The target is acyl-CoA synthetase from Staphylococcus.

Target sequence: MNGFATGDFASMDDAGYLYLHGREHDRLIIGGRNVYPSEVEEAIKGTGWFDEVLVIGQAHPKFGEIAILLYKAPTSIDYIDLKCYLSQQIPRYQIPSKLIRVEQFEYTVSGKIARHKMKQWYRESGDKG

Starting minibinder sequence: SLVYLRAIEVRAPSGVLLHFALFEDEDGDIRVYVVRDGVEHPLELVDPQRDRYRVPPEFLRPR

Computed backbone of the complex, before any changes:
């Protein structure tokens, strides 16, 4: 008997332990569908193009939310190239709608990306485009 | 203080459907509660690296 994930981001084993496989508190709802940033981030990392990636949500009047990719890379990444790669890996609704290059990410004392600070940075900086 | 994040549903290997509520504390750490009959019961985080939480045995059985 073994435990498998019964959702996209959590599972239980036979011994009665719950495992969180993604950051559930960061779940996005895009067009009525669940999107888990960690799963999208993993797919994006599969390109090998990025030094750091972070998927966050932005409120959207039509879809509820849209996915935004914040990234650090040696060069700017072409959205069309990323979209083409991801369309073979994940459903269309999980593909980020915007790419934003970040010069520096904020980190926690433990060395992980400080997701909440980056969400705040994005809200305060806004999309100038 | 705790900030409510969301509820999730997970089916245990036994087939029991369990409901959990997730919160974030002031340090950015996740707190997980199993919810039954409107009551939230905190889970112990037993392995932070695996995000592994112990579910009390009484919740692993059908009501």

Nothing here was measured in an experiment; all structures and binding effects are computational predictions.

The first mutant, Y53W, left predicted binding about level with the starting design, which remained the reference, the best design so far. Binder Tyr53, on strand 6, formed a backbone hydrogen bond with target Leu18 and rested against target Leu20. Tryptophan kept both interactions, so the larger ring appeared to be tolerated without offering an advantage.

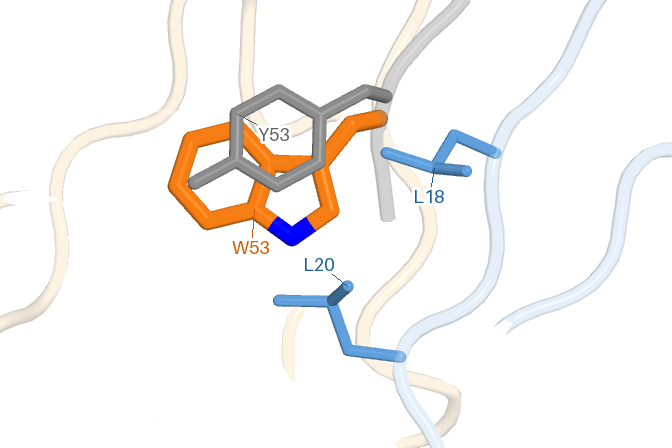
Close-up of Y53W, with the old side chain in gray, the new one in orange, and target Leu18 and Leu20 in blue. Here and below, any dashes link polar atoms that lie close in one sampled model; the text follows the consensus of the predictions, so the two can differ.

At the same position, Y53L was predicted to weaken binding. The mutant could not be placed on the target with confidence, so its contacts are uncertain. Since tyrosine and tryptophan performed alike, a broad aromatic face may suit target Leu20 better than a smaller, branched side chain.

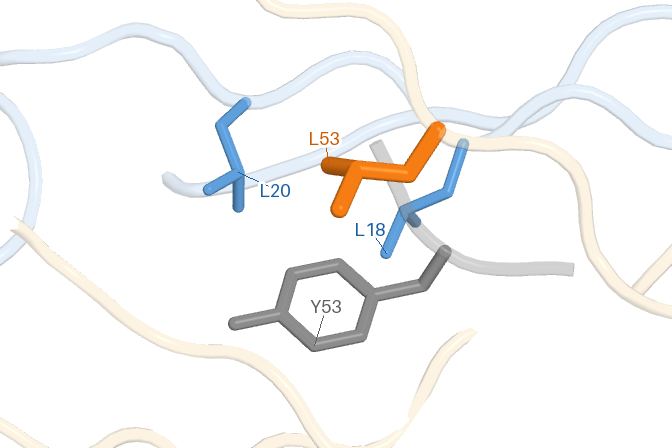
Y53L is shown with target Leu18 and Leu20.

With R6E, on strand 1, predicted affinity was far higher, and this mutant became the reference. Binder Arg6 had lain against target Arg27, putting two positive charges together. Glutamate instead contacted target Arg23 and Glu24 and hydrogen-bonded to the backbone of target Glu24 and His25. Among other shifts, the binder's own Glu24 gained a salt bridge to target Arg23. Relief of charge repulsion and the new polar contacts probably both contributed.

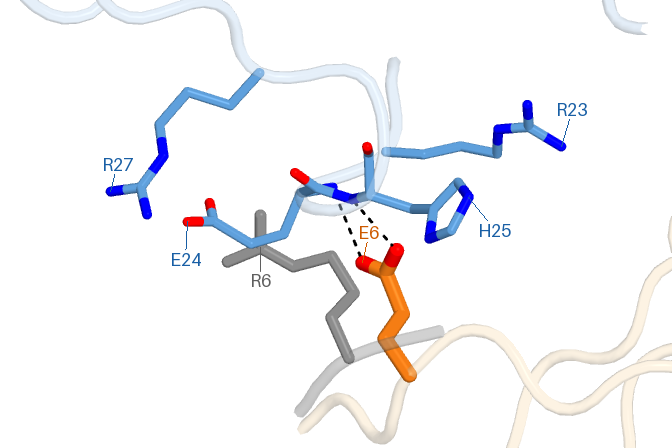
R6E is shown with target Arg23, Glu24, His25 and Arg27.

E24F, on strand 2, made predicted binding far weaker than that of the new reference. Binder Glu24 had paired with target Arg23, and an uncharged phenyl ring cannot form such a salt bridge. That loss is a plausible cause, although the model gave no reliable bound arrangement to inspect.

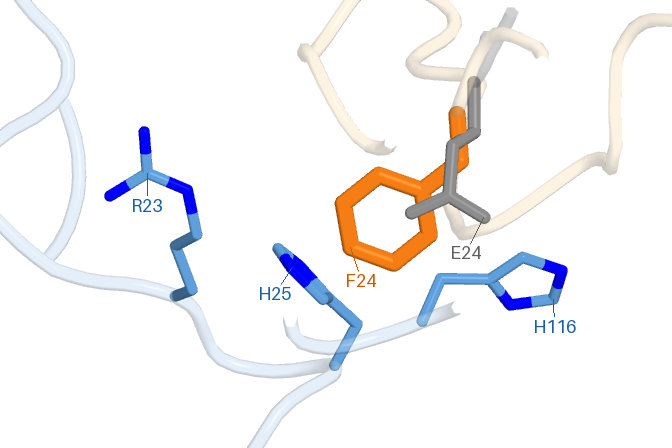
The E24F site appears with target Arg23, His25 and His116.

The loop mutation L60M left predicted affinity essentially unchanged and was not kept. Binder Leu60 lay against target Gly16, while the longer, more flexible methionine also reached target Met12. Elsewhere, binder Val10 picked up target Ala10 and binder Leu43 lost target Leu18, an apparently even exchange of hydrophobic contacts.

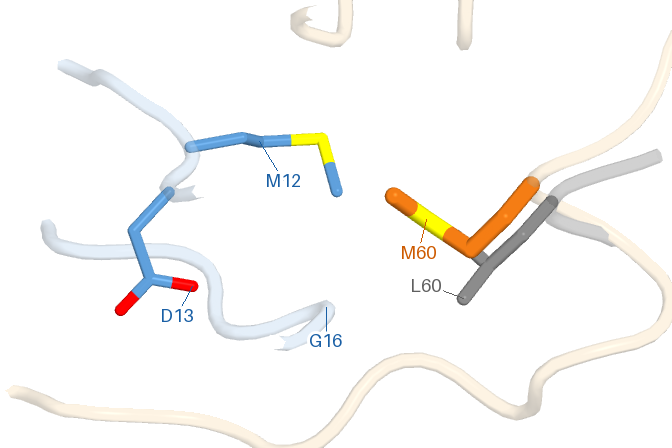
L60M is shown with target Met12, Asp13 and Gly16.

D29P was far inferior by the score. Binder Asp29, on strand 3, had hydrogen-bonded to Thr108 and Ser110 in a target loop, including the backbone of Ser110. Proline only grazed target Val109, and binder Asp27 lost its contact with that valine. A carboxylate readily accepts hydrogen bonds from hydroxyls and backbone amides; proline's side chain cannot, and its ring may also have distorted the strand.

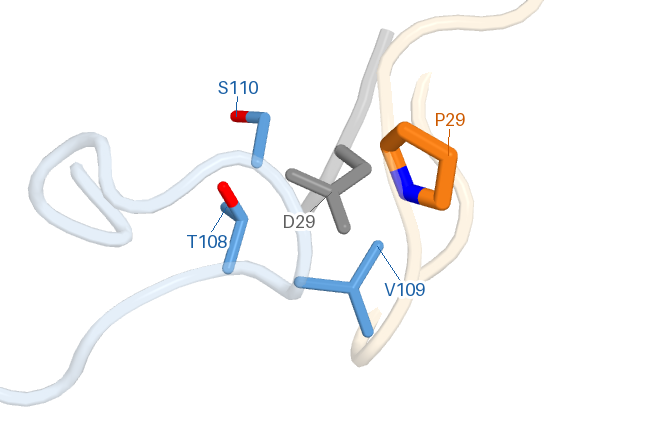
D29P appears with target Thr108, Val109 and Ser110.

Predicted binding was much weaker for L45F, on strand 5. Binder Leu45 scarcely reached target Ser110, whereas phenylalanine pressed against it. However, binder Phe20, Leu43 and Asp51 lost their packing against target Met12, Leu18 and Leu20, respectively. The bulky ring seems to have made a local contact at the expense of the wider fit.

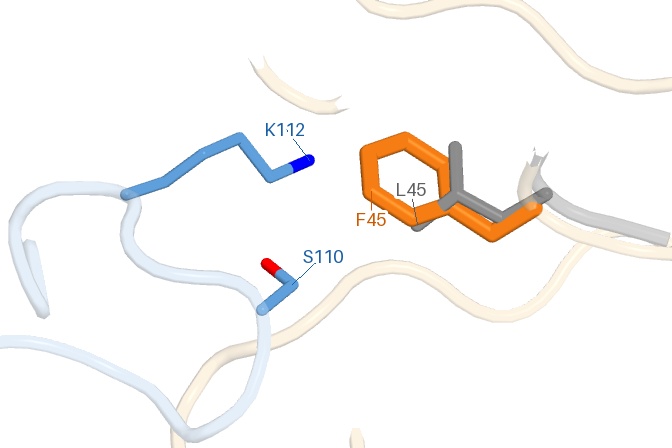
L45F is shown with target Ser110 and Lys112.

G28F lowered predicted affinity. Binder Gly28, on strand 3, had only marginal contact with target Thr108 and His116. Phenylalanine settled against His116, but the losses elsewhere included the salt bridge from binder Glu24 to target Arg23. Adding a large ring where there had been no side chain probably displaced more valuable interactions.

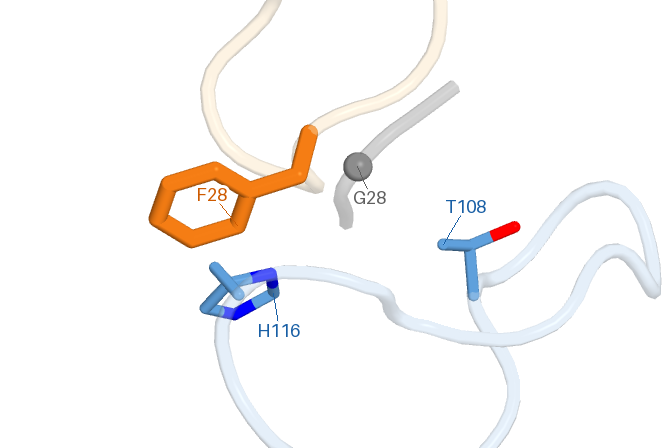
The G28F site appears with target Thr108 and His116.

The charge reversal E24K was predicted to weaken binding greatly. The salt bridge to target Arg23 disappeared, and lysine merely brushed target Asp26. Binder Leu5 and Glu6 also lost contact with Arg23. Together with E24F, this suggested that binder position 24 needs a negative charge opposite the target's arginine.

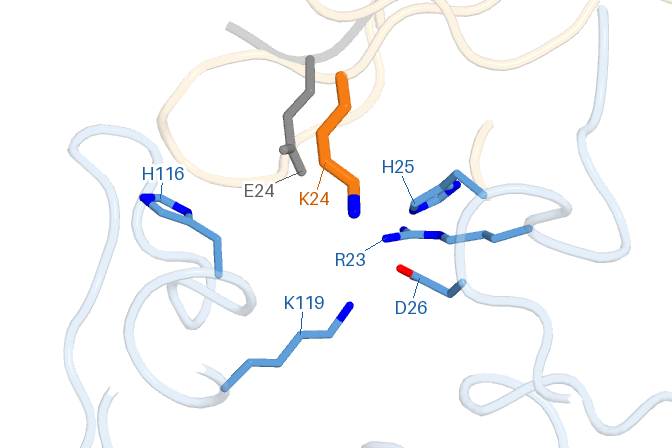
E24K is shown with target Arg23, His25, Asp26, His116 and Lys119.

P48A was about equal to the reference by the score and was not carried forward. Binder Pro48, in a loop, sat against target Ser110, while alanine made only glancing contact with target Ser110 and Lys112. Neither the proline's packing nor its rigidity seemed to matter much.

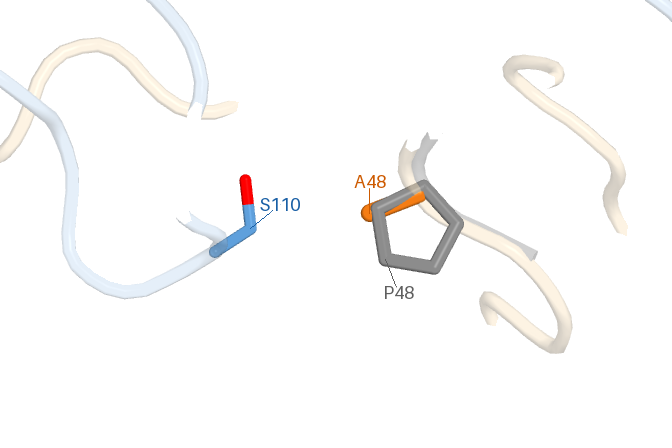
P48A is shown with target Ser110.

For D51V, on strand 6, predicted affinity was far lower. Binder Asp51 had packed against target Leu20, shared a backbone hydrogen bond with it, and formed a salt bridge to target Lys112. No dependable placement emerged for the mutant. Valine generally suits strands and can still make backbone hydrogen bonds, so the missing charge is a likely, though unconfirmed, explanation.

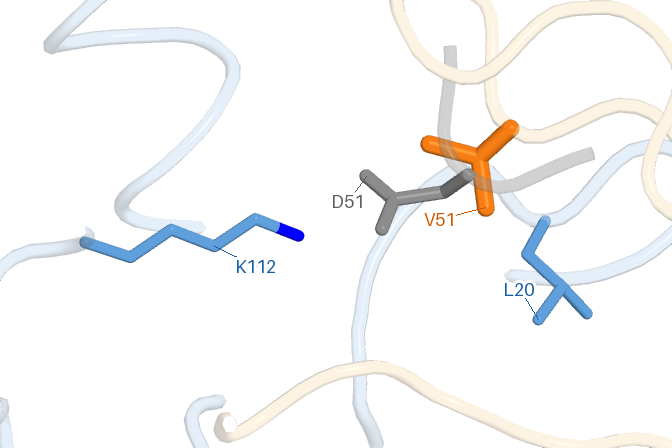
D51V appears with target Leu20 and Lys112.

E26P made no appreciable difference to predicted binding, and the reference stood. Both glutamate and proline at this binder loop position only skimmed target His116. In contrast to D29P, this proline removed no hydrogen bonds to the target and lay outside a strand, which may explain why it was tolerated.

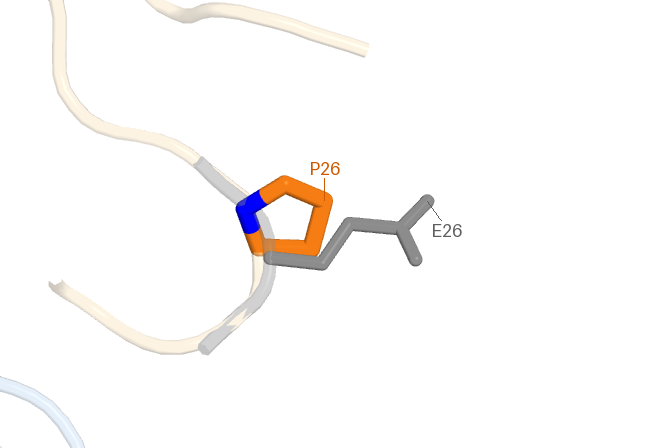
E26P is shown with no target residue near enough to draw.

Predicted affinity also held steady with E9K, on strand 1, which was not retained. Binder Glu9 had faint contact with target Gly3 and Phe4, and lysine had equally faint contact with target Thr6 and Gly7. With no salt bridge to the target at stake, the sign of the charge appeared unimportant.

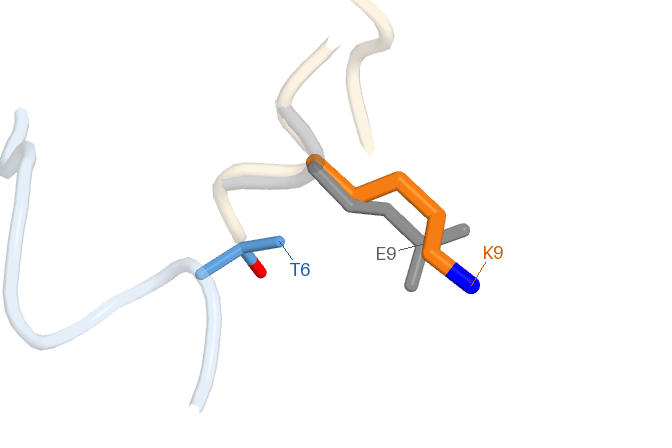
E9K is shown with target Thr6.

E9D roughly matched the reference by the score and did not replace it. Aspartate kept the charge of binder Glu9 on a shorter side chain and made no consistent contact with the target. Both substitutions pointed to position 9 being peripheral to the interface.

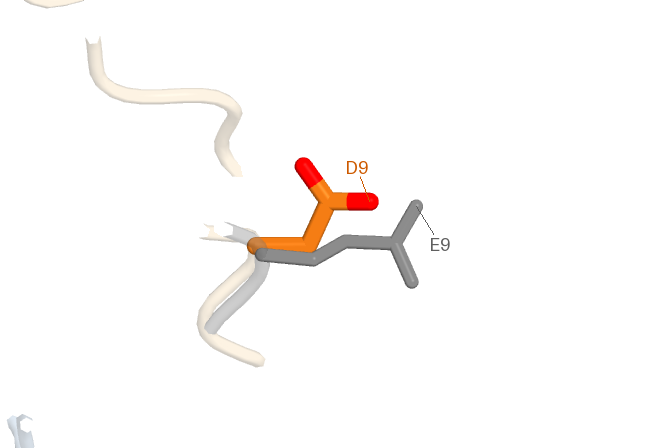
E9D is shown without target residues, as none lies close enough.

I30T, on strand 3, was predicted to strengthen binding and joined R6E in a new reference. Binder Ile30 had simply leaned against target Arg23, whereas threonine hydrogen-bonded to it. Threonine keeps the beta-branched shape that suits a strand while adding a hydroxyl, plausibly a better partner for arginine than hydrocarbon alone. Binder Ile8 also gained contact with target Thr6, while binder Leu43 lost target Leu18.

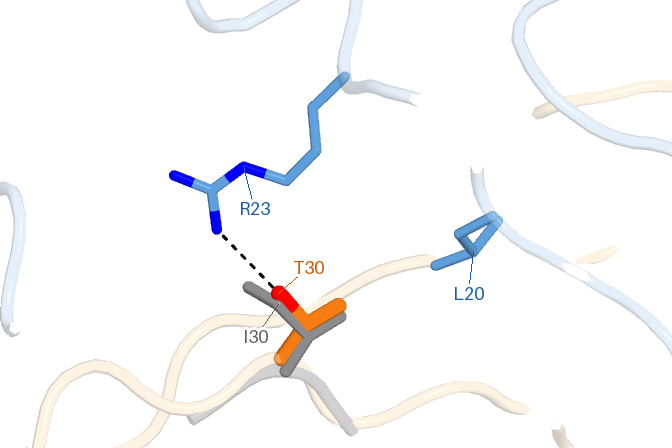
I30T appears with target Leu20 and Arg23.

Against this reference, E6Q gave weaker predicted binding. Like binder Glu6, glutamine contacted target Arg23 and Glu24 and hydrogen-bonded to the latter's backbone, but the bond to the backbone of target His25 was gone. Binder Pro13 and Phe20 also lost contact with target Met12. Because the two side chains are nearly the same size, the charge and hydrogen-bond acceptors of the carboxylate probably made the difference.

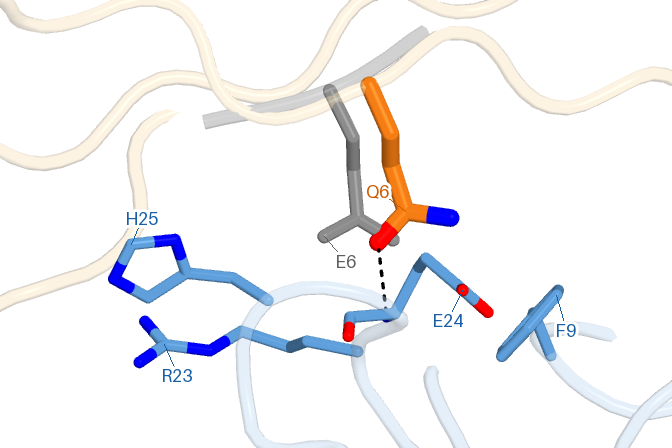
E6Q is shown with target Phe9, Arg23, Glu24 and His25.

E6Y lowered predicted affinity sharply. Tyrosine lay against target Glu24 and His25 and kept the hydrogen bond to the backbone of target Glu24, but lost glutamate's bond to His25 and its contact with target Arg23. A new salt bridge from binder Asp51 to Arg23 came with packing losses at binder Leu5, Ile8 and Leu22. Arginine, glutamine and tyrosine all fell short of glutamate, suggesting that this site prefers an acidic side chain of modest size.

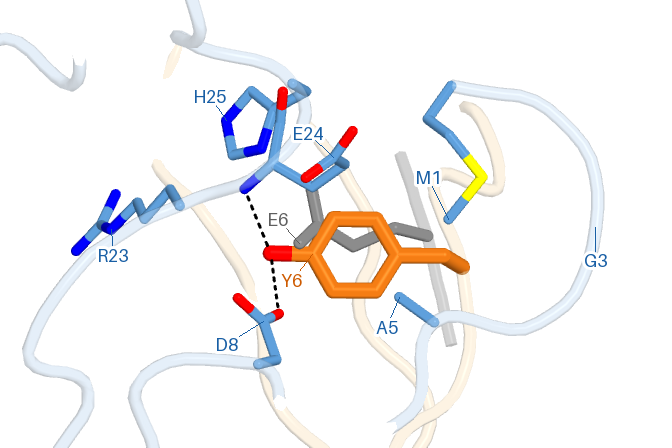
E6Y is shown with nearby target residues, including Arg23, Glu24 and His25.

The best design overall carried R6E and I30T. Its predicted binding was far stronger than that of the starting design, and its interface was modelled with confidence.

Final sequence: SLVYLEAIEVRAPSGVLLHFALFEDEDGDTRVYVVRDGVEHPLELVDPQRDRYRVPPEFLRPR

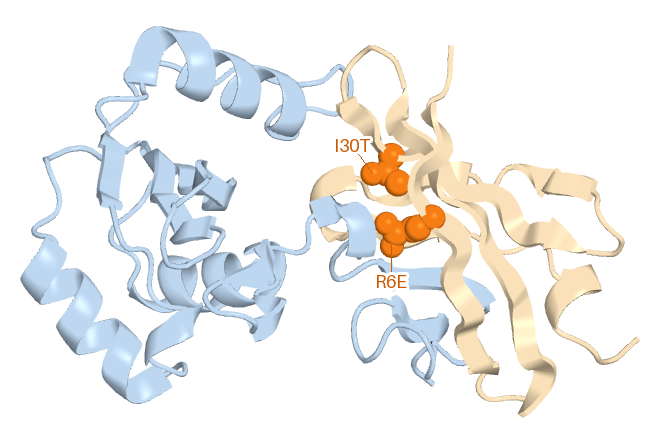
The whole final complex is shown with the target in pale blue, the binder in pale orange, and the side chains that differ from the start as orange spheres.

Against this target, the predictions favored acidic and polar side chains around target Arg23: glutamate at binder position 6 to engage the backbone of target Glu24 and His25, glutamate at binder position 24 for the salt bridge, and threonine at binder position 30 for a hydrogen bond. They also favored keeping binder Asp29 against target Thr108 and Ser110, and binder Asp51 opposite target Lys112.

The rest of the modelled interface combined backbone pairing with hydrophobic packing. Binder Asp51, Tyr53 and Val55 paired with the backbone of target Leu20, Leu18 and Gly16, with an aromatic side chain preferred at position 53. Binder Val10, Ala12, Pro13, Leu18 and Phe20 surrounded target Met12, although no mutation tested that cluster.

Binder positions 9, 26, 48 and 60 tolerated the substitutions tried, without predicted benefit. The predictions argued against positive charge at binder positions 6 and 24, loss of the carboxylate at 6, 24 or 51, proline in place of Asp29, and bulky rings at 28 or 45, where a new local contact came with losses elsewhere in the interface.